# Refining a minibinder for a DUF1090 protein

The target is a DUF1090 domain-containing protein from Enterobacteriaceae.

Target sequence: MKKYSLLLGLAIATGSLNTALAAEDCATRRVALERELHIAEQYNHHRKAAGLRQALAEVKAHCTPESVTAENRAEIRKLKRKVEDKQRALRETEEDLAEARHKGDGEKIVKYRRKLAEKRGELREAQMRLGEARGDRGWWE

Starting binder: LEEKIRMLEELAEMARSEEAESKLIVGISKLEDLQEEGAPPEDLERLAQKILRAARRLIEADHNQ

Backbone model:
């Protein structure tokens, strides 16, 4: 619970998919929070600044190379399960379509073709997220 | 460009490992994102050619495991 709260805070504070795609280290997290804190202080957003000071203190106290590595492994495992779930859903839809074709049920054939396209898109997105978490954004270099 | 993307999609269907398939999807998505962002056509073609060459080596290694 406490570790996931830190991750949610970082996602909000950075507000950027760019830092989620980089190999995050503790210095990157610290710099992002310091930048947000400077902006909040510059505009006299005192409640926000207090929250950012707390987040910065938590990063300084708890962020280690080991904790970043463990977080990355957990994320990859979660994304692998998501890919597997999407693959299963796709196969089930393919079976439903095959049954509808066997029975000659035209309305179900149309329905399951549309559902199949949706499931393919969901699988592709999950595969893309998994590849990005593994650091595959330039694998062809 | 469209021909090379289609070739990459065919290679992704040939992938035996989840890792190889995911890598190919990432490469295809990169080309599609750059195309949507309006990247110059010659830059897209050059990147697609590079990705396609790497993809063929990836699939060959994937099939030899």
């Amino acid at each position: 619970m406490k570790k996931y709260s830190l991750l949610l805070g970082l996602a909000i504070a950075t507000g950027s998919l760019n830092t989620a795609l980089a190999a995050e280290d503790c210095a990157t997290r610290r710099v992002a929070l310091e930048r947000e804190l400077h902006i909040a202080e510059q505009y006299n957003h005192h409640r926000k600044a207090a929250g950012l000071r707390q987040a910065l203190a938590e990063v300084k106290a708890h962020c280690t190379p080991e904790s970043v590595t463990a977080e990355n492994r957990a994320e990859i495992r979660k994304l692998k399960r998501k890919v597997e779930d999407k693959q299963r859903a796709l196969r089930e839809t393919e079976e439903d379509l095959a049954e509808a074709r066997h029975k000659g049920d035209g309305e179900k054939i149309v329905k399951y073709r549309r559902k199949l396209a949706e499931k393919r898109g969901e699988l592709r997105e999950a595969q893309m997220r998994l590849g990005e978490a593994r650091g595959d954004r330039g694998w062809w270099e | 460009l469209e021909e090379k993307i289609r070739m990459l999609e065919e290679l992704a269907e040939m992938a035996r490992s989840e890792e190889a398939e995911s890598k190919l999807i990432v490469g295809i998505s990169k080309l599609e994102d750059l195309q949507e962002e309006g990247a110059p056509p010659e830059d897209l073609e050059r990147l697609a050619q590079k990705i396609l060459r790497a993809a063929r080596r990836l699939i060959e290694a994937d099939h030899n495991q």

Every structure and binding outcome described here is computed rather than measured.

## E21S, S22A and L58F

The first candidate combines E21S and S22A in the binder's second helix with L58F in its third, and is inferior by the score. In the starting design, E21 hydrogen-bonds to target Q127, S22 grazes the surface around it, and L58 rests against target W139. Serine may be too short to replace E21, but the candidate cannot be placed reliably and no change is isolated. The start remains the working design.

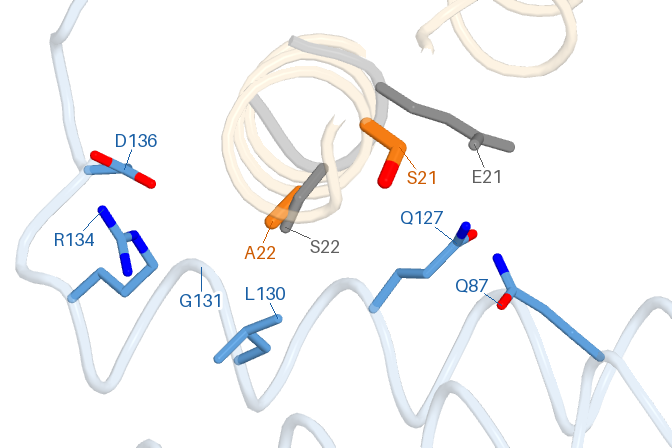
S22A and E21S near target Q127, L130 and G131, with old side chains gray, new ones orange and target residues blue. Here and below, any dashes link polar atoms that lie close in one sampled model; a bond that most other predictions lack is treated as absent in the text.

## E19D, S29T and K30E

Making E19D, S29T and K30E together in the second helix leaves the score essentially level. Binder T29 keeps serine's contact with target M128 and adds R124, while E30 stays against target W140 and forms a salt bridge with R137. However, D19 lies near the like-charged target D136, and binder E21 loses Q127. Gains and losses may cancel, and the changes are not kept.

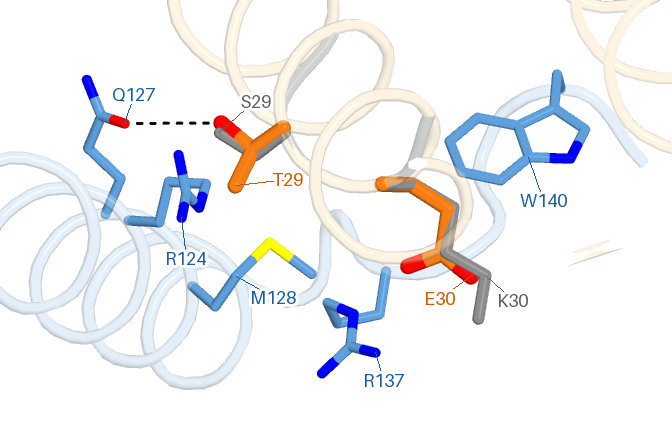
S29T and K30E beside target R124, M128, R137 and W140, with the old binder overlaid.

## E18I

E18I, in the second helix, is predicted to strengthen binding greatly. The glutamate formed a salt bridge with target R134, whereas isoleucine settles against target V83 and E84. A branched hydrocarbon plausibly suits the valine, and it avoids placing one acid beside another. Nearby, binder E19 gains a salt bridge to target K80 and E21 a hydrogen bond to Q87, though I25 and V26 lose some packing. This becomes the working design.

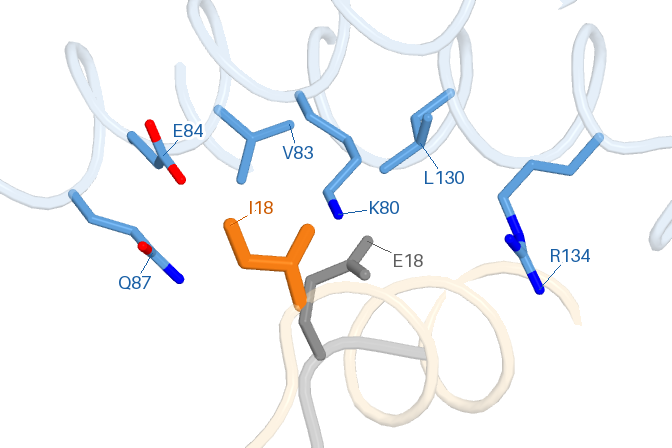
E18I among target K80, V83, E84 and R134.

## V26L

The calculation strongly disfavors V26L. Midway along the second helix, valine only skims the target between M128 and W140. Leucine presses against target G131 and D136, and binder S22 loses its hydrogen bond to the G131 backbone. The longer side chain may hold the helix away from the surface, so added contact need not help. V26 stays.

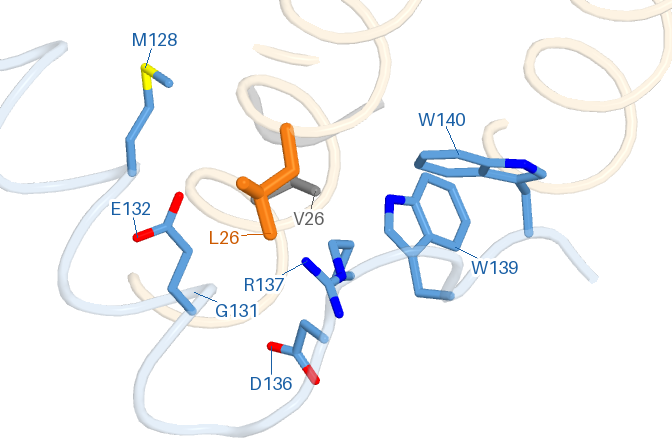
V26L near target M128, G131, D136 and W139.

## E19Q

E19Q is expected to reduce affinity sharply. Binder E19 lies against target K80 and R134 and forms a salt bridge with K80. Glutamine has nearly the same shape but no charge, and the prediction finds no dependable binding position. Attraction to this basic patch therefore seems important, and E19 is retained.

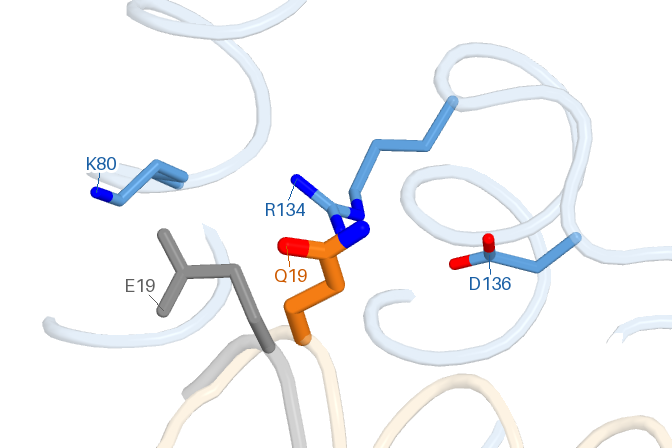
E19Q overlaid near target K80, R134 and D136.

## I18H, S22L and L58N

A candidate carrying I18H, S22L and L58N is far inferior by the score, and its placement is uncertain. It puts polar groups where binder I18 meets target V83 and L58 meets W139. It also removes the S22 hydroxyl, which hydrogen-bonds to the target backbone at Q127 and G131. Any of these could be responsible, and all are dropped.

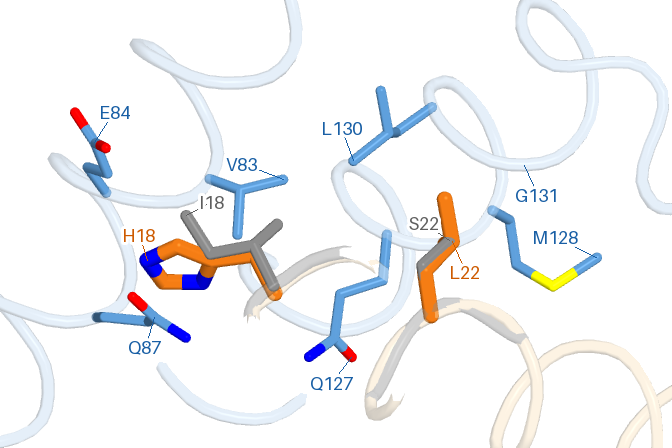
S22L and I18H overlaid near target V83, E84, Q127 and G131.

## K23I

Binding is predicted to weaken greatly with K23I. This second-helix lysine lies along target D136 and W139, with a backbone hydrogen bond to W139, though it is also near the positive R134. Isoleucine would remove that repulsion, yet yields no trustworthy complex. The long, flexible lysine probably fits this target loop better than a branched side chain, and it stays.

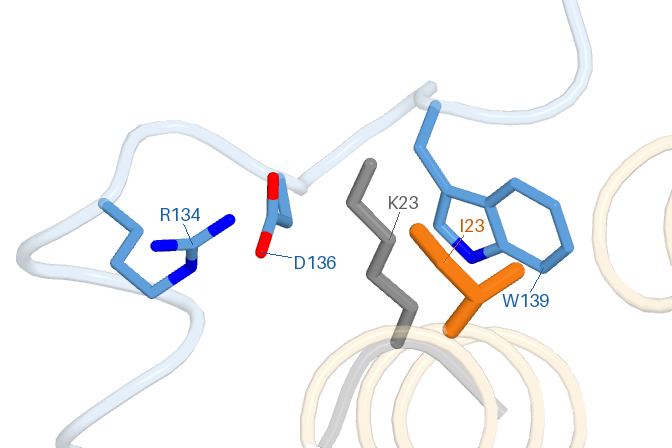
K23I overlaid near target R134, D136 and W139.

## G27F

G27F is strongly disfavored by the calculation. The binder's second-helix glycine makes only glancing contact with target W139 and W140. A phenyl ring could in principle stack with them, but no reliable arrangement emerges. The absence of a side chain may be what leaves room for the tryptophans, so G27 is kept.

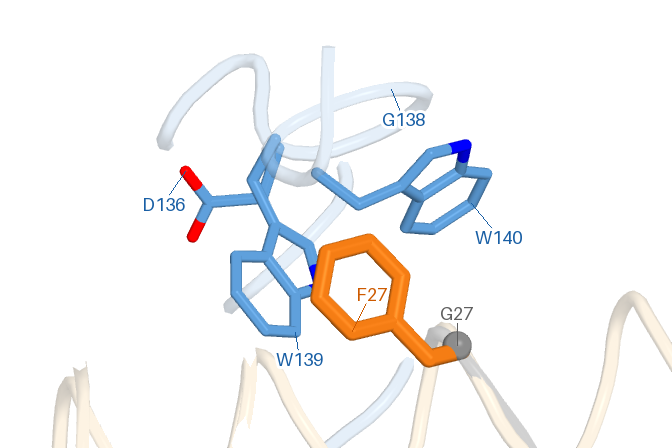
G27F overlaid near target G138, W139 and W140.

## I18V, E21H and S29G

Together, I18V, E21H and S29G are expected to reduce affinity severely. They shorten the side chain facing target V83, replace the glutamate bonded to Q87 and Q127, and remove the serine touching M128. Glycine also tends to destabilize helices. With no secure model of the complex, these effects cannot be separated, and the working design stands.

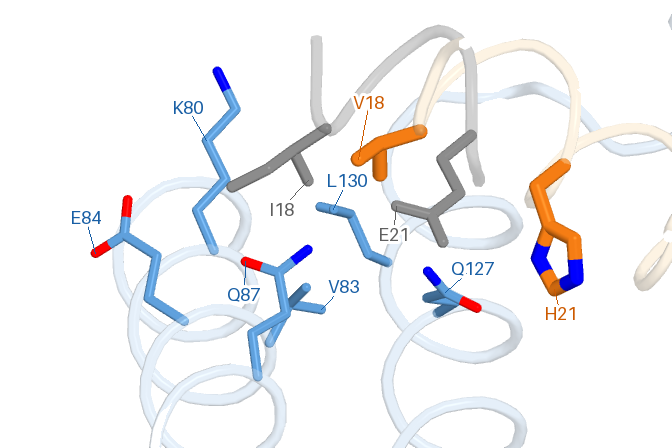
I18V and E21H near target V83, E84, Q87 and Q127.

## I18Y, E19W and K23W

The aromatic set I18Y, E19W and K23W is much inferior by the score and has no well-defined binding position. Large rings may crowd the sites that binder I18 and K23 occupy, against target V83 and W139 respectively. The salt bridge to target K80 also becomes impossible, a loss that appeared costly with E19Q. None is carried forward.

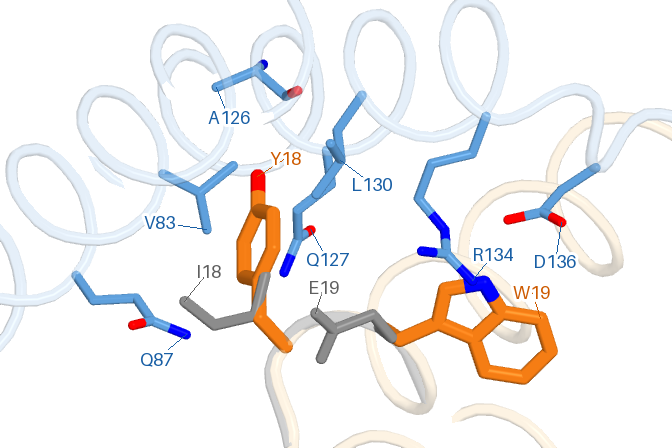
I18Y and E19W overlaid near target V83, L130 and R134.

## I18P, E21W and V26N

The calculation heavily disfavors I18P with E21W and V26N. The binder docks differently: P18 leaves target V83 and E84 for A27, T28 and V31, while W21 leaves Q87 and Q127 for A23, C26, A27 and V68. Binder N26, like valine, makes only faint contact. Proline may distort the helix, and tryptophan cannot reproduce glutamate's hydrogen bonding. The candidate is set aside.

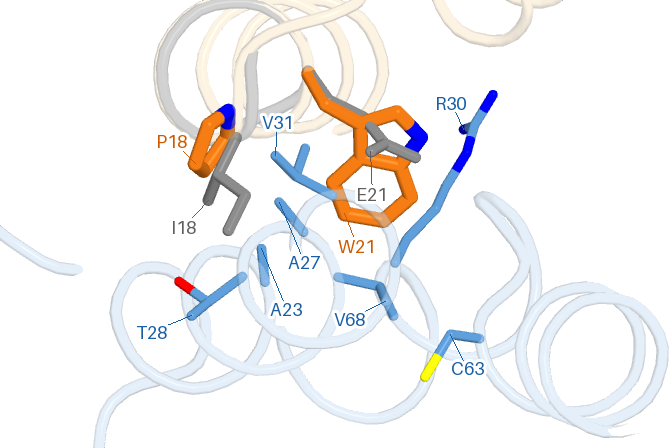
E21W and I18P near target A23, A27, T28, V31 and V68, with the old binder overlaid.

## E21N, I28W and K50M

E21N, I28W and K50M are jointly predicted to weaken binding substantially, and the binder's position becomes uncertain. Asparagine may fall short of target Q87 and Q127, and tryptophan adds bulk where binder I28 just brushes R124. In the third helix, methionine could still cover target W140 but cannot keep lysine's salt bridge to E141. The working design is unchanged.

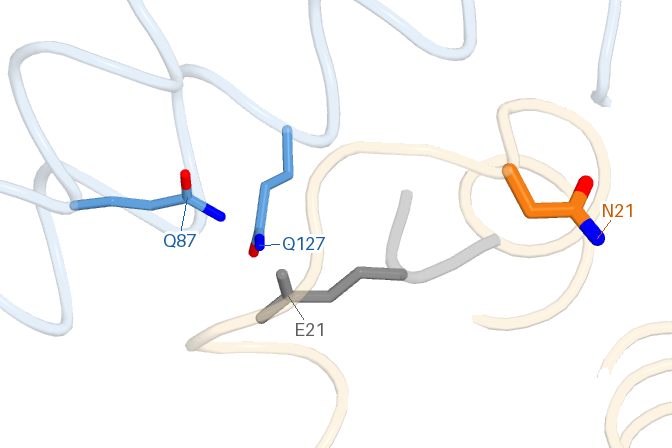
E21N overlaid near target Q87 and Q127.

## S29T

On its own, S29T is expected to enhance affinity. Serine touched target M128; threonine keeps that contact and hydrogen-bonds to target R124, while binder V26 now also meets M128. The extra methyl group may fill space and orient the hydroxyl. The earlier level result came with other changes and before E18I, either of which could have masked this benefit. S29T joins the working design.

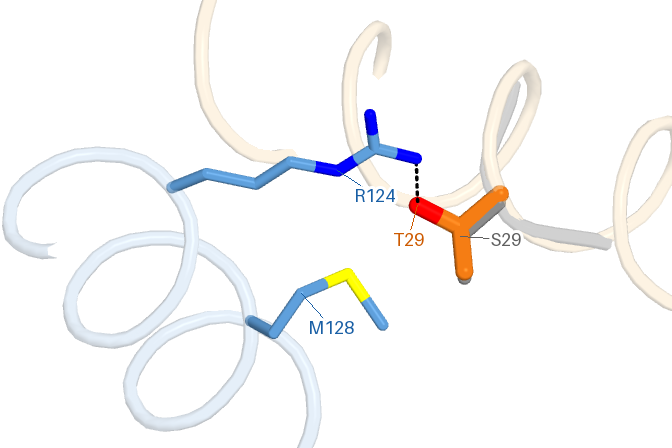
S29T beside target R124 and M128.

## S22V

S22V is far inferior by the score. Serine's hydrogen bonds to the target backbone at Q127 and G131 disappear, and valine finds no consistent contact in their place. Binder I18 also loses target V83, and E21 no longer lies against Q127. The hydroxyl seems to help seat the second helix in this particular design, which keeps S22.

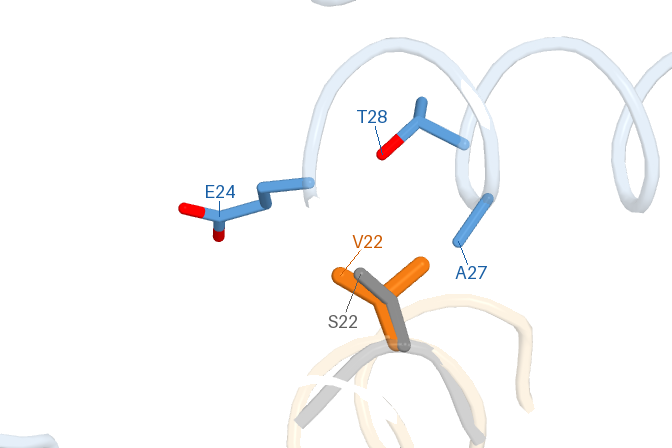
S22V with target E24, A27 and T28, and the old binder overlaid.

## I25K

The calculation strongly disfavors I25K. Binder I25, in the second helix, rests on target Q127 and M128, and with lysine there the complex cannot be modelled with confidence. A charged side chain is probably a poor partner for methionine, and may also be repelled by the nearby target R124. I25 remains.

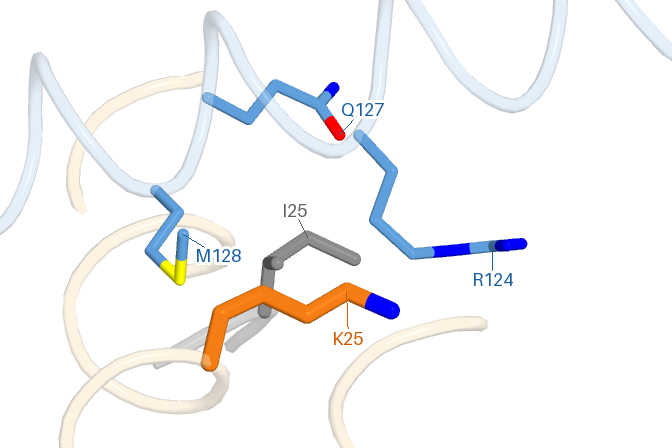
I25K near target R124, Q127 and M128.

## V26H, K30A and E32Q

Combining V26H, K30A and E32Q in the second helix is predicted to weaken binding markedly. Histidine trades valine's contacts with target M128 and W139 for G131, D136 and a hydrogen bond to E132. Binder A30 still reaches target W140, but Q32 gives up the salt bridge to R124. The binder shifts, also losing the bridge from E19 to target K80. Bulk at 26 may contribute, as with V26L. These changes are discarded.

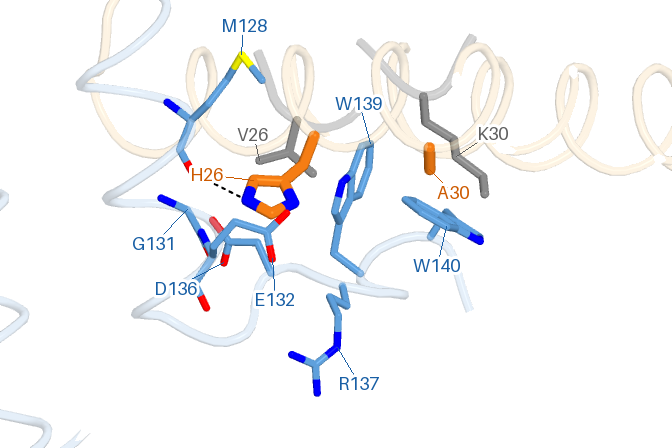
V26H and K30A near target M128, G131, E132, D136 and W140.

## I25Y, T29D and I51W

I25Y, T29D and I51W together are expected to reduce affinity greatly, and no reliable complex is found. Large rings replace the isoleucines that meet target M128 from the second helix and W140 from the third, possibly crowding both sites. Aspartate could pair with target R124, but lacks threonine's methyl group for M128. The cause is unresolved, and none is kept.

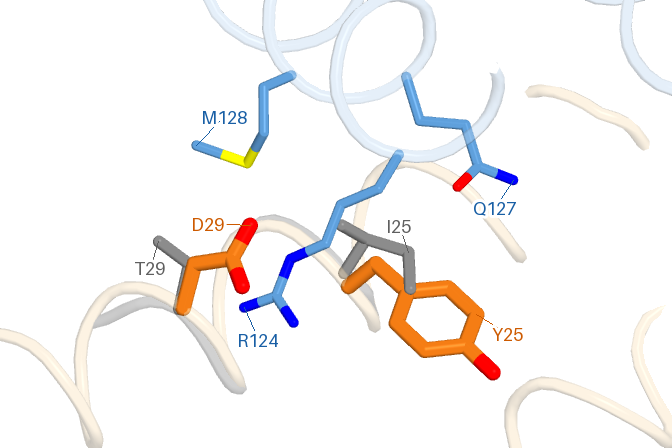
T29D and I25Y overlaid near target R124, Q127 and M128.

## S22V, E36A and E42A

S22V combined with E36A and E42A is superior by the score. Valine gives up serine's hydrogen bonds to the target backbone, but now packs against target Q127 and L130. Binder I18 gains target K80 and V26 gains D136, while E21 loses its packing on Q127. Positions 36 and 42, in the second and third helices, make no lasting target contact before or after.

Since S22V alone fared much worse, the alanines appear to matter, although the contacts do not explain how. They might stabilize the helices or act by reducing the binder's negative charge. All three changes are carried forward.

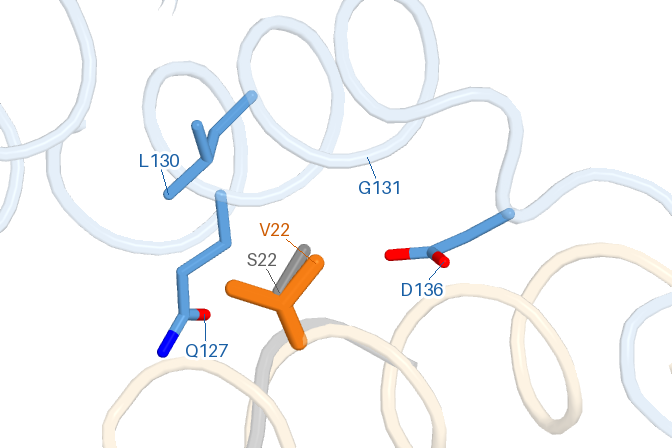
S22V beside target Q127, L130, G131 and D136.

## The final design

The best design overall carries E18I, S22V, S29T, E36A and E42A. It is far superior to the start by the score, and its interface is predicted with confidence.

Final binder: LEEKIRMLEELAEMARSIEAEVKLIVGITKLEDLQAEGAPPADLERLAQKILRAARRLIEADHNQ

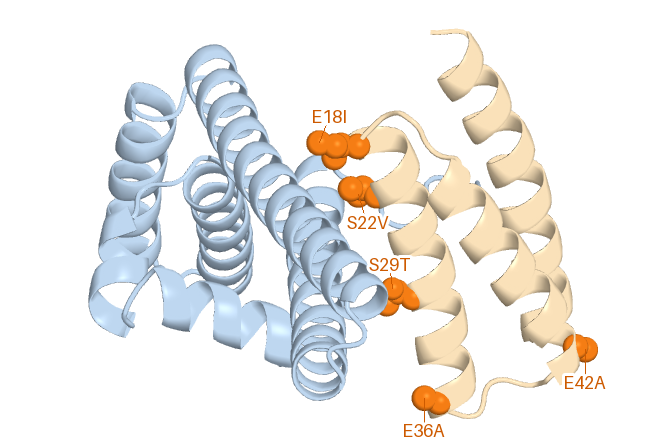
The final complex, with the target pale blue, the binder pale orange and side chains that differ from the start as orange spheres.

## What this target wants from a binder

The predictions favor a second helix with a nonpolar isoleucine at 18 against target V83, an acid at 19 for K80, and glutamate at 21 for Q87 and Q127. Further along, compact I25, V26 and T29 surround target M128, while T29 and E32 engage R124. Position 22 depends on context: serine can bond to the target backbone, and valine is favored only alongside A36 and A42.

Target W139 and W140 are held by binder K23, V26 and K30, together with L47, K50, I51, A54 and L58 from the third helix. K50 also pairs with target E141. These third-helix positions are never changed alone, so their preferences are less certain.

The calculations argue against neutralizing E19, replacing K23 with a branched hydrocarbon, putting a positive charge at 25, or adding bulk at 26 or 27. Every candidate that introduces an aromatic ring is disfavored, though mostly in combination with other changes.